Substitutions in a nanobody directed at a glyoxalase-family protein

The target was a glyoxalase/fosfomycin resistance/dioxygenase domain-containing protein from Pseudomonadota, possibly a single domain of it: MLIASITPVLPCEAIEPVVAFWSRLGFSVAVSVPHGEVLGFAILDDGQTQLMYQTRASLREDAAALADAAEGSRTLLFIKVDDLDAVHRAVGDAPGVFPKRQTFYGSTEFAVTDPAGHVVTFAQFPEQADAGTD

The starting binder was a 122-residue nanobody (VHH): QVQLVESGGGLVQAGASLRLSCAASGSTALIRNNPMGWYRQAPGKQRELVAAISALGSNTNYADSVKGRFTISRDRAKNMVYLQMNSLKPEDTAVYYCNFRFGYRREGYDSWGQGTQVTVSS

In silico complex, binder last:
């Protein structure tokens, strides 16, 4: 095994609003780093998975090429969940991209925009009663 | 944040063995995805690296003074890091600290335990 982990780094204008958004979904701040008078970087962690957010100003200080790659970018996240209705209640007034729907492949899903402009789809697939999961 | 608690130190005779343990708690993803290590500090000396282990445990690094005598290992499921110390010498007398190191480009920090004393008498 060559890869220890993969973690997305999502560009944003401000850390605090994305922390607030993800805290409603059971994430907490595992690491935060100041950049001047504000936060420039954060790792959000729910005990199993991680997301990183970094401001575009902080990215430019790391390297202009990173900030250029992040310019105008939107990331699509596809997140599997066990209880879509609980997630739907938790995200509250987040701007919708598409409403809750049943898909032809058997999931129930909806999508919102996070405070940084990235698209987050939450999807629940039917539980496999005899899948043999341990 | 990651918290570290060392145990297993003590007073032993030269030539003896000890096994140090480090229990890591907090963010499991941070603990499992980053390297950890053991450092030591003798009185009047700078803290020095003893051994380091990669996130997956596939790579280790040792100070020259301990190669062949000390073995670092980790249990990723239990968030534990160990230092097996064999053939102990009086020169190994120090406070031993567990270390967690996070890095992302220029951003980074170390977390340290409070240390465990190892004393080797002749």
């Amino acid at each position: 095994m060559l890869i220890a982990s993969i973690t997305p780094v999502l560009p944003c204008e401000a850390i605090e609003p994305v922390v607030a958004f993800w805290s409603r979904l059971g994430f907490s701040v595992a690491v935060s780093v100041p950049h001047g008078e504000v936060l420039g970087f954060a790792i959000l962690d729910d005990g199993q998975t991680q997301l990183m957010y970094q401001t575009r100003a902080s990215l430019r200080e790391d390297a202009a090429a990173l900030a250029d790659a992040a310019e105008g970018s939107r990331t699509l996240l596809f997140i599997k969940v066990d209880d879509l209705d609980a997630v739907h209640r938790a995200v509250g007034d987040a701007p919708g991209v598409f409403p809750k729907r049943q898909t032809f492949y058997g999931s129930t899903e909806f999508a919102v925009t996070d405070p940084a402009g990235h698209v987050v789809t939450f999807a629940q697939f039917p539980e496999q009663a005899d899948a043999g999961t341990d | 944040q990651v918290q570290l608690v060392e145990s297993g130190g003590g007073l032993v005779q030269a030539g003896a063995s000890l096994r140090l343990s480090c229990a890591a708690s907090g963010s499991t993803a941070l603990i499992r995805n980053n390297p950890m290590g053991w450092y030591r500090q003798a009185p009047g000396k700078q803290r020095e690296l003893v051994a380091a282990i990669s996130a997956l445990g596939s790579n280790t690094n040792y100070a020259d003074s301990v190669k062949g005598r000390f073995t670092i290992s980790r249990d990723r499921a239990k968030n534990m890091v160990y230092l097996q110390m064999n053939s102990l010498k009086p020169e190994d007398t120090a406070v031993y600290y567990c270390n967690f190191r996070f890095g992302y480009r220029r951003e980074g920090y170390d977390s340290w335990g409070q240390g465990t004393q190892v004393t080797v008498s002749s």

The site centred on target strands bearing the hydrophobic residues V9, V31, V33, F41, I43 and M52, together with the polar D45, Q50 and Q54. Around them lay a helical stretch carrying E61, D62 and L66, the loop at G47 to T49, and the N-terminal M1 and A4. The nanobody is numbered sequentially along its chain, not by an antibody scheme. All structures and binding effects described here were computed, not measured. Each mutant was made from, and compared with, the best design up to that point, called the working design.

Mutant 1. Y104I changed a CDR3 tyrosine that lay against target V9, F41 and Q54 and donated or accepted a hydrogen bond at Q54. The substitution was predicted to weaken binding, and the starting sequence remained the working design. The mutant could not be placed reliably on the target, so its contacts are unknown. Isoleucine is hydrophobic but has neither the reach nor the flat face of tyrosine, and it probably covered V9 and F41 less well.

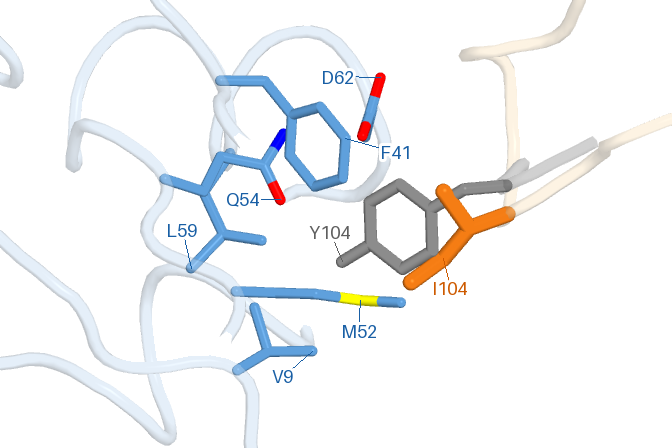
Y104I is shown with target V9, F41, M52 and Q54, with the old side chain in gray, the new one in orange and target residues in blue. Here and below, any dashes link polar atoms that lie close in one sampled model; the text goes by what most predictions agree on, which may be fewer bonds.

Mutant 2. L56W enlarged a CDR2 leucine that touched target M1 and A4. Predicted affinity was essentially unchanged, and leucine was retained. Tryptophan met the same residues and added a hydrogen bond to the backbone of A4. This edge of the site apparently had room for a larger hydrophobic group but offered little in return.

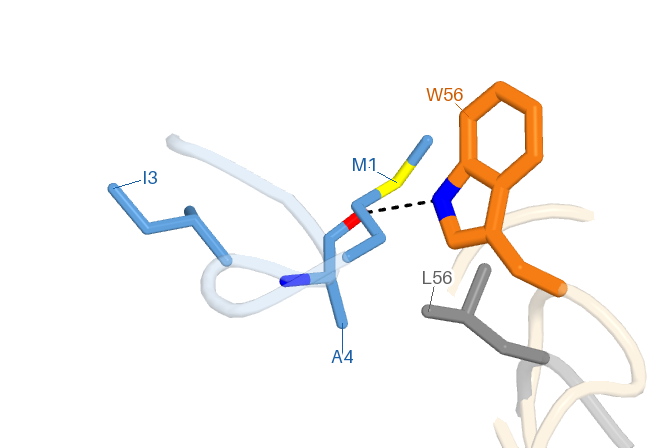
L56W is shown beside target M1, I3 and A4.

Mutant 3. L56E+R105K replaced the same leucine, next to target M1 and A4, and a CDR3 arginine that rested on target D62 and L66. The modelled interaction got weaker, and neither substitution was kept. No dependable arrangement of the complex emerged. Glutamate brought a charge to a nonpolar contact, while lysine kept the charge of arginine on a shorter side chain. This mutant alone could not show which mattered.

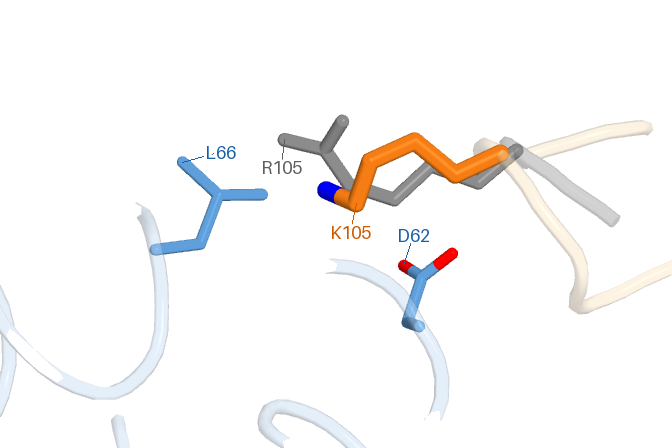
R105K is shown with target D62 and L66.

Mutant 4. Y104V put a small branched residue in place of the tyrosine that contacted target V9, F41 and Q54. The predicted effect was negative, so tyrosine stayed. The binder's position on the target was left uncertain. Valine is shorter still than isoleucine and would be expected to leave much of the space occupied by the ring empty.

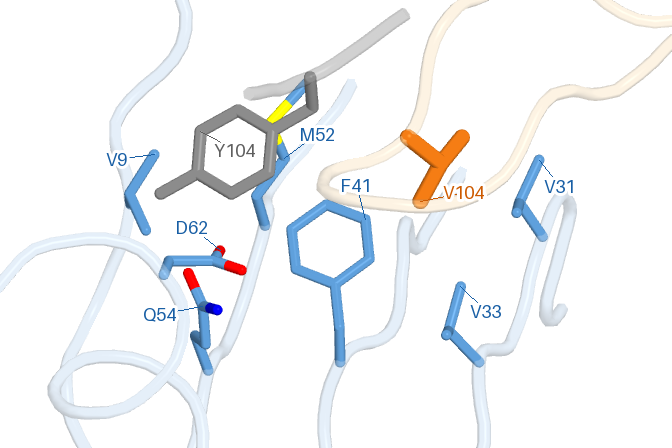
Y104V is shown among target residues including V9, F41, M52 and Q54.

Mutant 5. Y104R exchanged that tyrosine, with its contacts to target V9 and F41 and its hydrogen bond to Q54, for a long cationic residue. Predicted affinity was lower, and the mutant was set aside. It gave no trustworthy model of the interface. Arginine has length and can form hydrogen bonds, but its charge may have been costly against a largely hydrophobic patch, even with target D62 nearby.

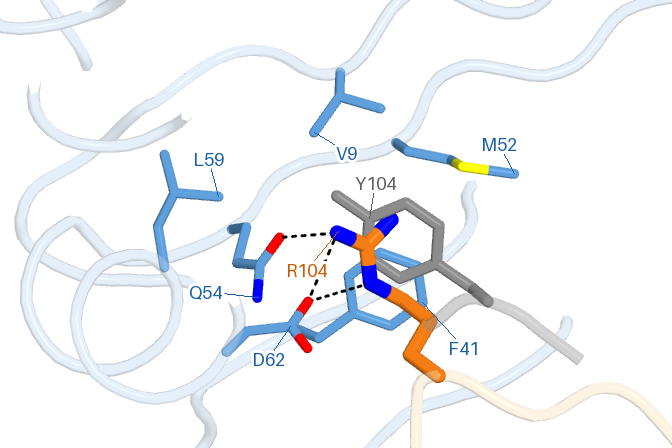
Y104R is shown with target V9, F41, Q54 and D62.

Mutant 6. Y104P introduced proline where the tyrosine had reached target V9, F41 and Q54. It was predicted to be damaging, and the working design was unchanged. A well-defined complex was again lacking. Besides removing the aromatic ring, proline restricts the backbone and removes its amide hydrogen, which could have altered the shape of CDR3.

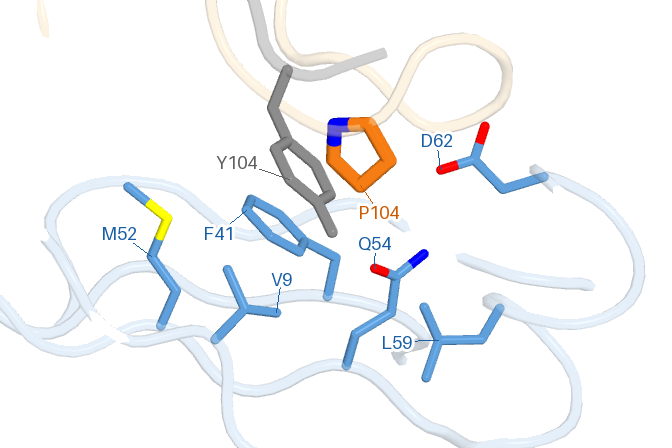
Y104P is shown near target V9, F41, M52 and Q54.

Mutant 7. F102S changed a CDR3 phenylalanine that sat against target F41 and I43. A weaker interaction was predicted, and phenylalanine was kept. Where the mutant would sit could not be established. A small polar serine would presumably leave these hydrophobic target side chains uncovered, losing both close contact and the benefit of excluding water.

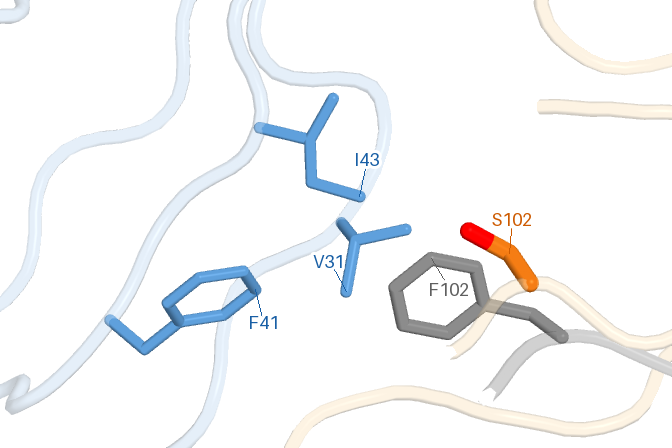
F102S is shown with target V31, F41 and I43.

Mutant 8. R106T replaced a CDR3 arginine that formed salt bridges with target E61 and D62, lay along E61 and hydrogen-bonded to its backbone. Threonine was predicted to weaken binding and was not carried forward. The calculation did not settle on a credible binding mode. A short, neutral residue cannot form salt bridges, which suggested that charge, reach or both mattered beside this acidic helix.

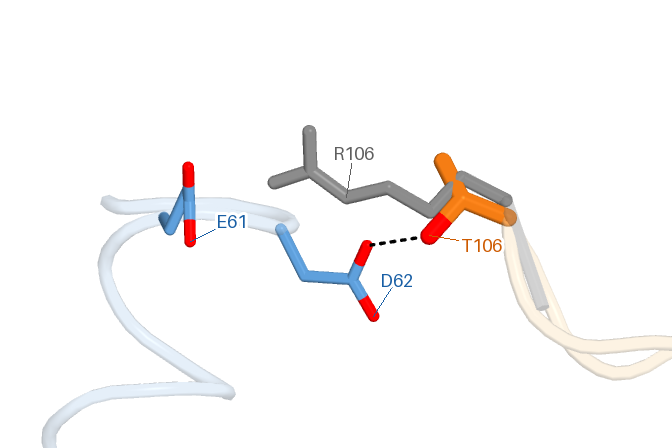
R106T is shown next to target E61 and D62.

Mutant 9. L56E, now on its own, placed an acid at the leucine that touched target M1 and A4. The predicted effect was negative, and leucine remained. The modelled placement was too uncertain to yield contacts. Since tryptophan had been tolerated, charge or loss of hydrophobic surface was a likelier cause than size. L56E could therefore have accounted for the result of mutant 3, leaving the effect of R105K unresolved.

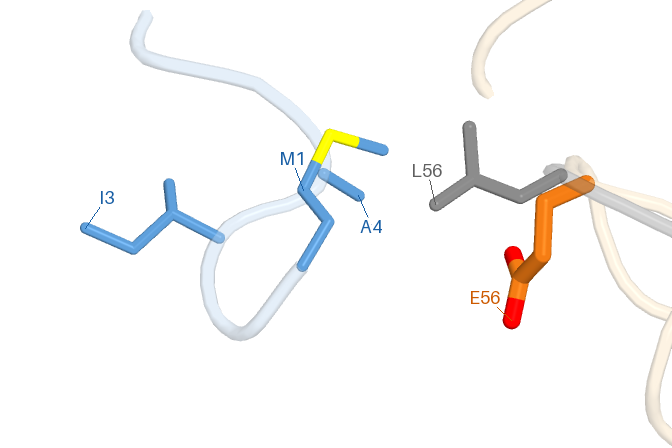
L56E is shown with target M1, I3 and A4.

Mutant 10. R106M substituted a long, uncharged side chain for the arginine paired with target E61 and D62. The modelled interaction became weaker, so arginine was retained. No reliable structure of the complex was obtained. Methionine preserves much of the length that threonine lacks, so the two mutants together pointed to the charged, hydrogen-bonding guanidinium group as the useful feature in the starting design.

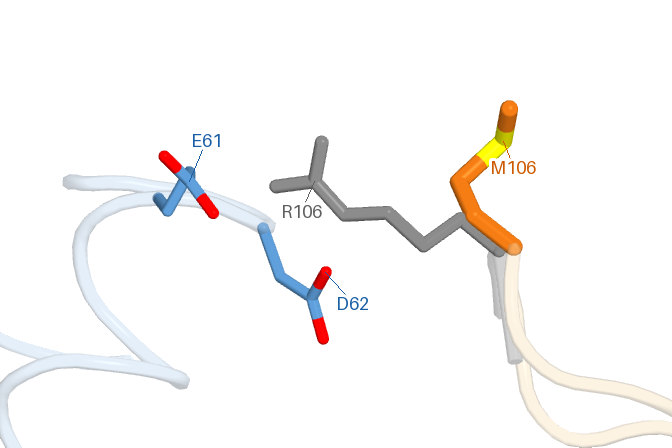
R106M is shown beside target E61 and D62.

Mutant 11. L30F changed a CDR1 leucine that only grazed target A30, V31, I43, D45 and Q50. It was predicted to strengthen binding, and the mutant became the working design. The phenyl ring settled against target A30, V31 and I43, and the residue made a backbone hydrogen bond to D45. Its neighbours also adjusted. Binder A29 gained a backbone hydrogen bond to target D45 and a contact with Q48, while binder S27 lost its hydrogen bond to D45 and came to touch target A30. The larger ring probably filled a hydrophobic space that leucine had scarcely reached, seating CDR1 more closely.

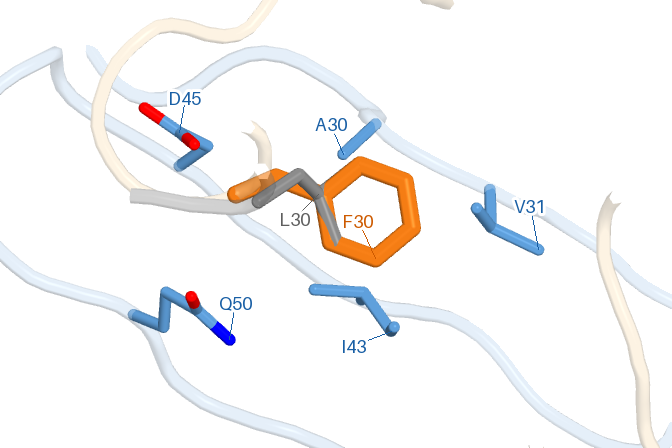
L30F is shown with target A30, V31, I43, D45 and Q50.

Mutant 12. F30H replaced the new phenylalanine, which lay on target A30, V31 and I43, with a smaller, polar ring. Predicted affinity fell, and F30 was kept. Histidine hydrogen-bonded to target Q50 but gave up the hydrophobic contacts. Binder S27 returned from target A30 to its hydrogen bond with D45, and binder F102 gained contact with V31, but hydrogen bonds from binder Q1 to target A30 and from binder T28 to target G47 were lost. A ring as such was apparently insufficient, and the position seemed to need a large nonpolar surface.

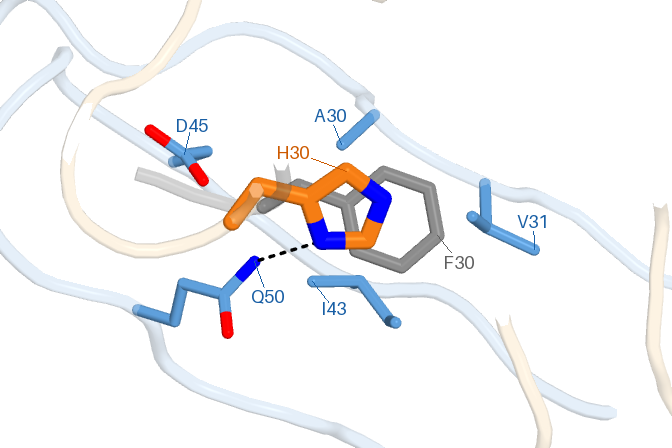
F30H is shown among target A30, V31, I43, D45 and Q50.

Mutant 13. T28S removed a methyl group from a CDR1 threonine that hydrogen-bonded to the backbone of target G47. The substitution was predicted to be tolerated, with no clear gain, and threonine stayed. Serine still touched G47, although without the hydrogen bond. Neither that bond nor the methyl group appeared to contribute much.

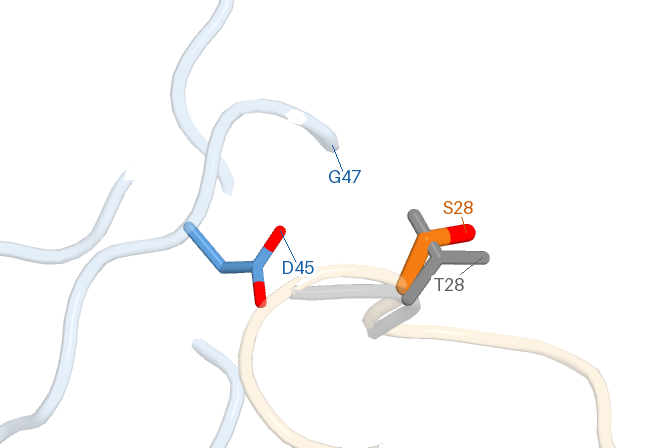
T28S is shown near target D45 and G47.

Mutant 14. Y104H altered the tyrosine that, in the working design, contacted target V9 and F41 and hydrogen-bonded to Q54. The modelled interaction got much weaker, and the mutant was discarded. It could not be positioned with any assurance. Histidine is aromatic and can form hydrogen bonds, but it is smaller and more polar than tyrosine and was probably a poor partner for V9 and F41.

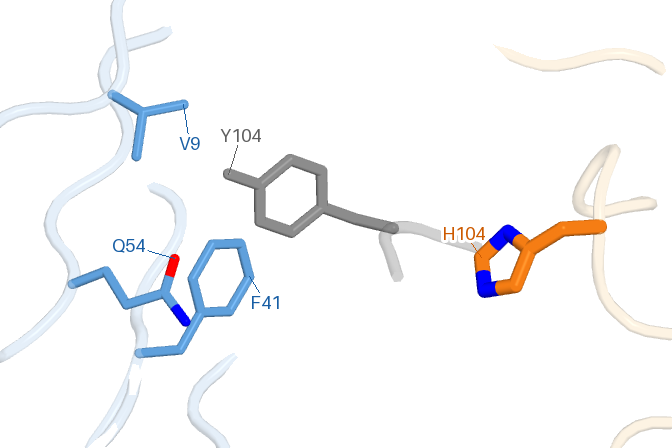
Y104H, laid onto the pose of the earlier design, is shown with target V9, F41 and Q54.

Mutant 15. T28I+Y104W changed the threonine bonded to the backbone of target G47 and the tyrosine that met target V9, F41 and Q54. Together they were predicted to be damaging, and neither was adopted. I28 made a backbone-to-backbone hydrogen bond with G47. W104 kept contact with V9 and F41 and reached M52, but did not bond to Q54. In CDR1, binder S27 lost contact with target A30, and binder A29 and R32 lost their hydrogen bonds to target D45 and Q48, respectively. A loosened CDR1 may explain the result, but it could not be assigned to either substitution.

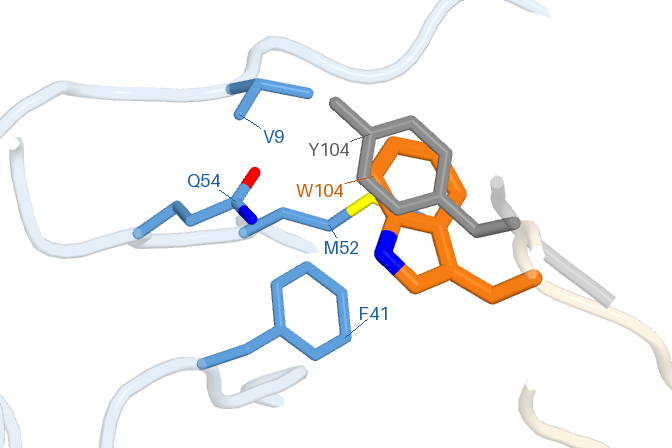
Y104W is shown with target V9, F41, M52 and Q54.

Mutant 16. R105L+E107N replaced the arginine resting on target D62 and L66, and a CDR3 glutamate that touched target V33 and F41 with its negative charge close to D62. The pair was predicted to be advantageous and was taken into the working design. L105 contacted target D62, A63 and L66, while N107 stayed against F41 and hydrogen-bonded to D62. Binder N33 gained contact with target Q50, and binder Y104 lost its hydrogen bond to Q54. Leucine plausibly suited the nonpolar A63 and L66, and asparagine may have turned a repulsion into a favorable polar contact. Neither substitution was tested alone, so their shares of the gain were unknown.

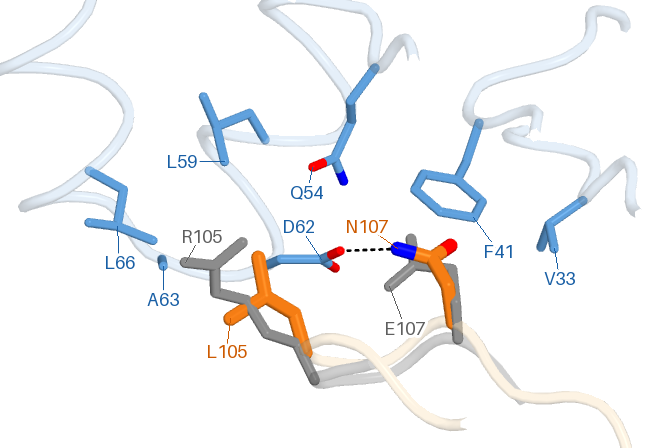
R105L+E107N is shown with target V33, F41, D62, A63 and L66.

Mutant 17. N107Y enlarged the asparagine that touched target F41 and hydrogen-bonded to D62. Predicted affinity was lower, and asparagine was retained. Tyrosine lay against target V33 and F41 and hydrogen-bonded to S58 instead of D62, and binder Y104 regained its bond to Q54. These added contacts did not explain the decline. The lost bond to D62, or the cost of accommodating a bulky ring, may have outweighed them.

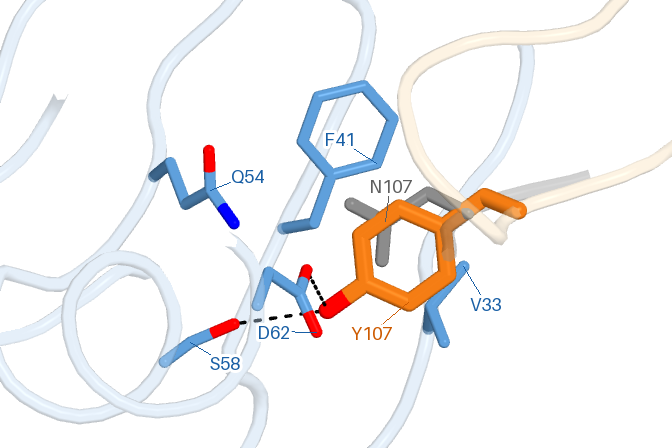
N107Y is shown with target V33, F41, Q54, S58 and D62.

The best design overall was mutant 16, which carried L30F+R105L+E107N relative to the start. Its predicted binding was far stronger than that of the starting nanobody, although the modelled interface was only moderately certain.

Its sequence was: QVQLVESGGGLVQAGASLRLSCAASGSTAFIRNNPMGWYRQAPGKQRELVAAISALGSNTNYADSVKGRFTISRDRAKNMVYLQMNSLKPEDTAVYYCNFRFGYLRNGYDSWGQGTQVTVSS

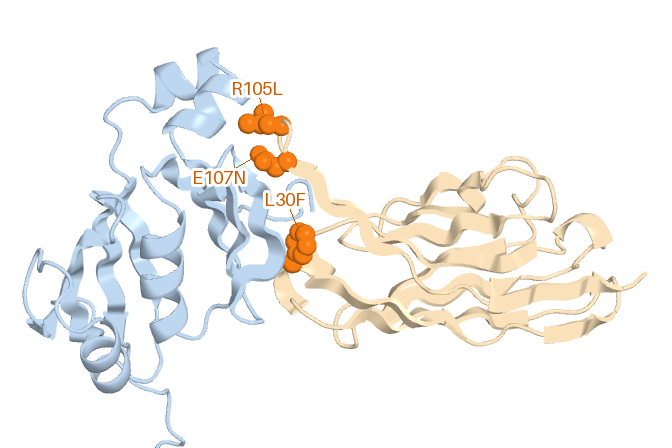
The whole final complex is shown with the target in pale blue, the binder in pale orange and the side chains that differ from the start as orange spheres.

The predictions favored a binder that covered the target's hydrophobic strands with large aromatic side chains: F30 on target A30, V31 and I43, F102 on F41, I43 and M52, and Y104 on V9 and F41. Histidine at binder position 30 and serine at 102 were disfavored. At 104, every single substitution tried, whether aliphatic, charged, proline or histidine, lowered predicted affinity, and tryptophan, tested only with T28I, brought no benefit. The tyrosine ring seemed more important than its hydrogen bond to target Q54, which the best design lacked.

Beside the target's acidic helix, the predictions favored leucine at binder position 105 together with a small, neutral hydrogen-bonding residue at 107, in preference to the original charged pair, and disfavored tyrosine at 107. Arginine was preferred at 106 over neutral replacements, although this was tested only in the starting design, and in the final model it touched target D62 without its earlier salt bridges. CDR1 was further held by hydrogen bonds to target D45, G47, Q48 and Q50, with either threonine or serine acceptable at binder position 28. At binder position 56, facing target M1 and A4, the predictions allowed a hydrophobic residue of either size tried and argued against a negative charge.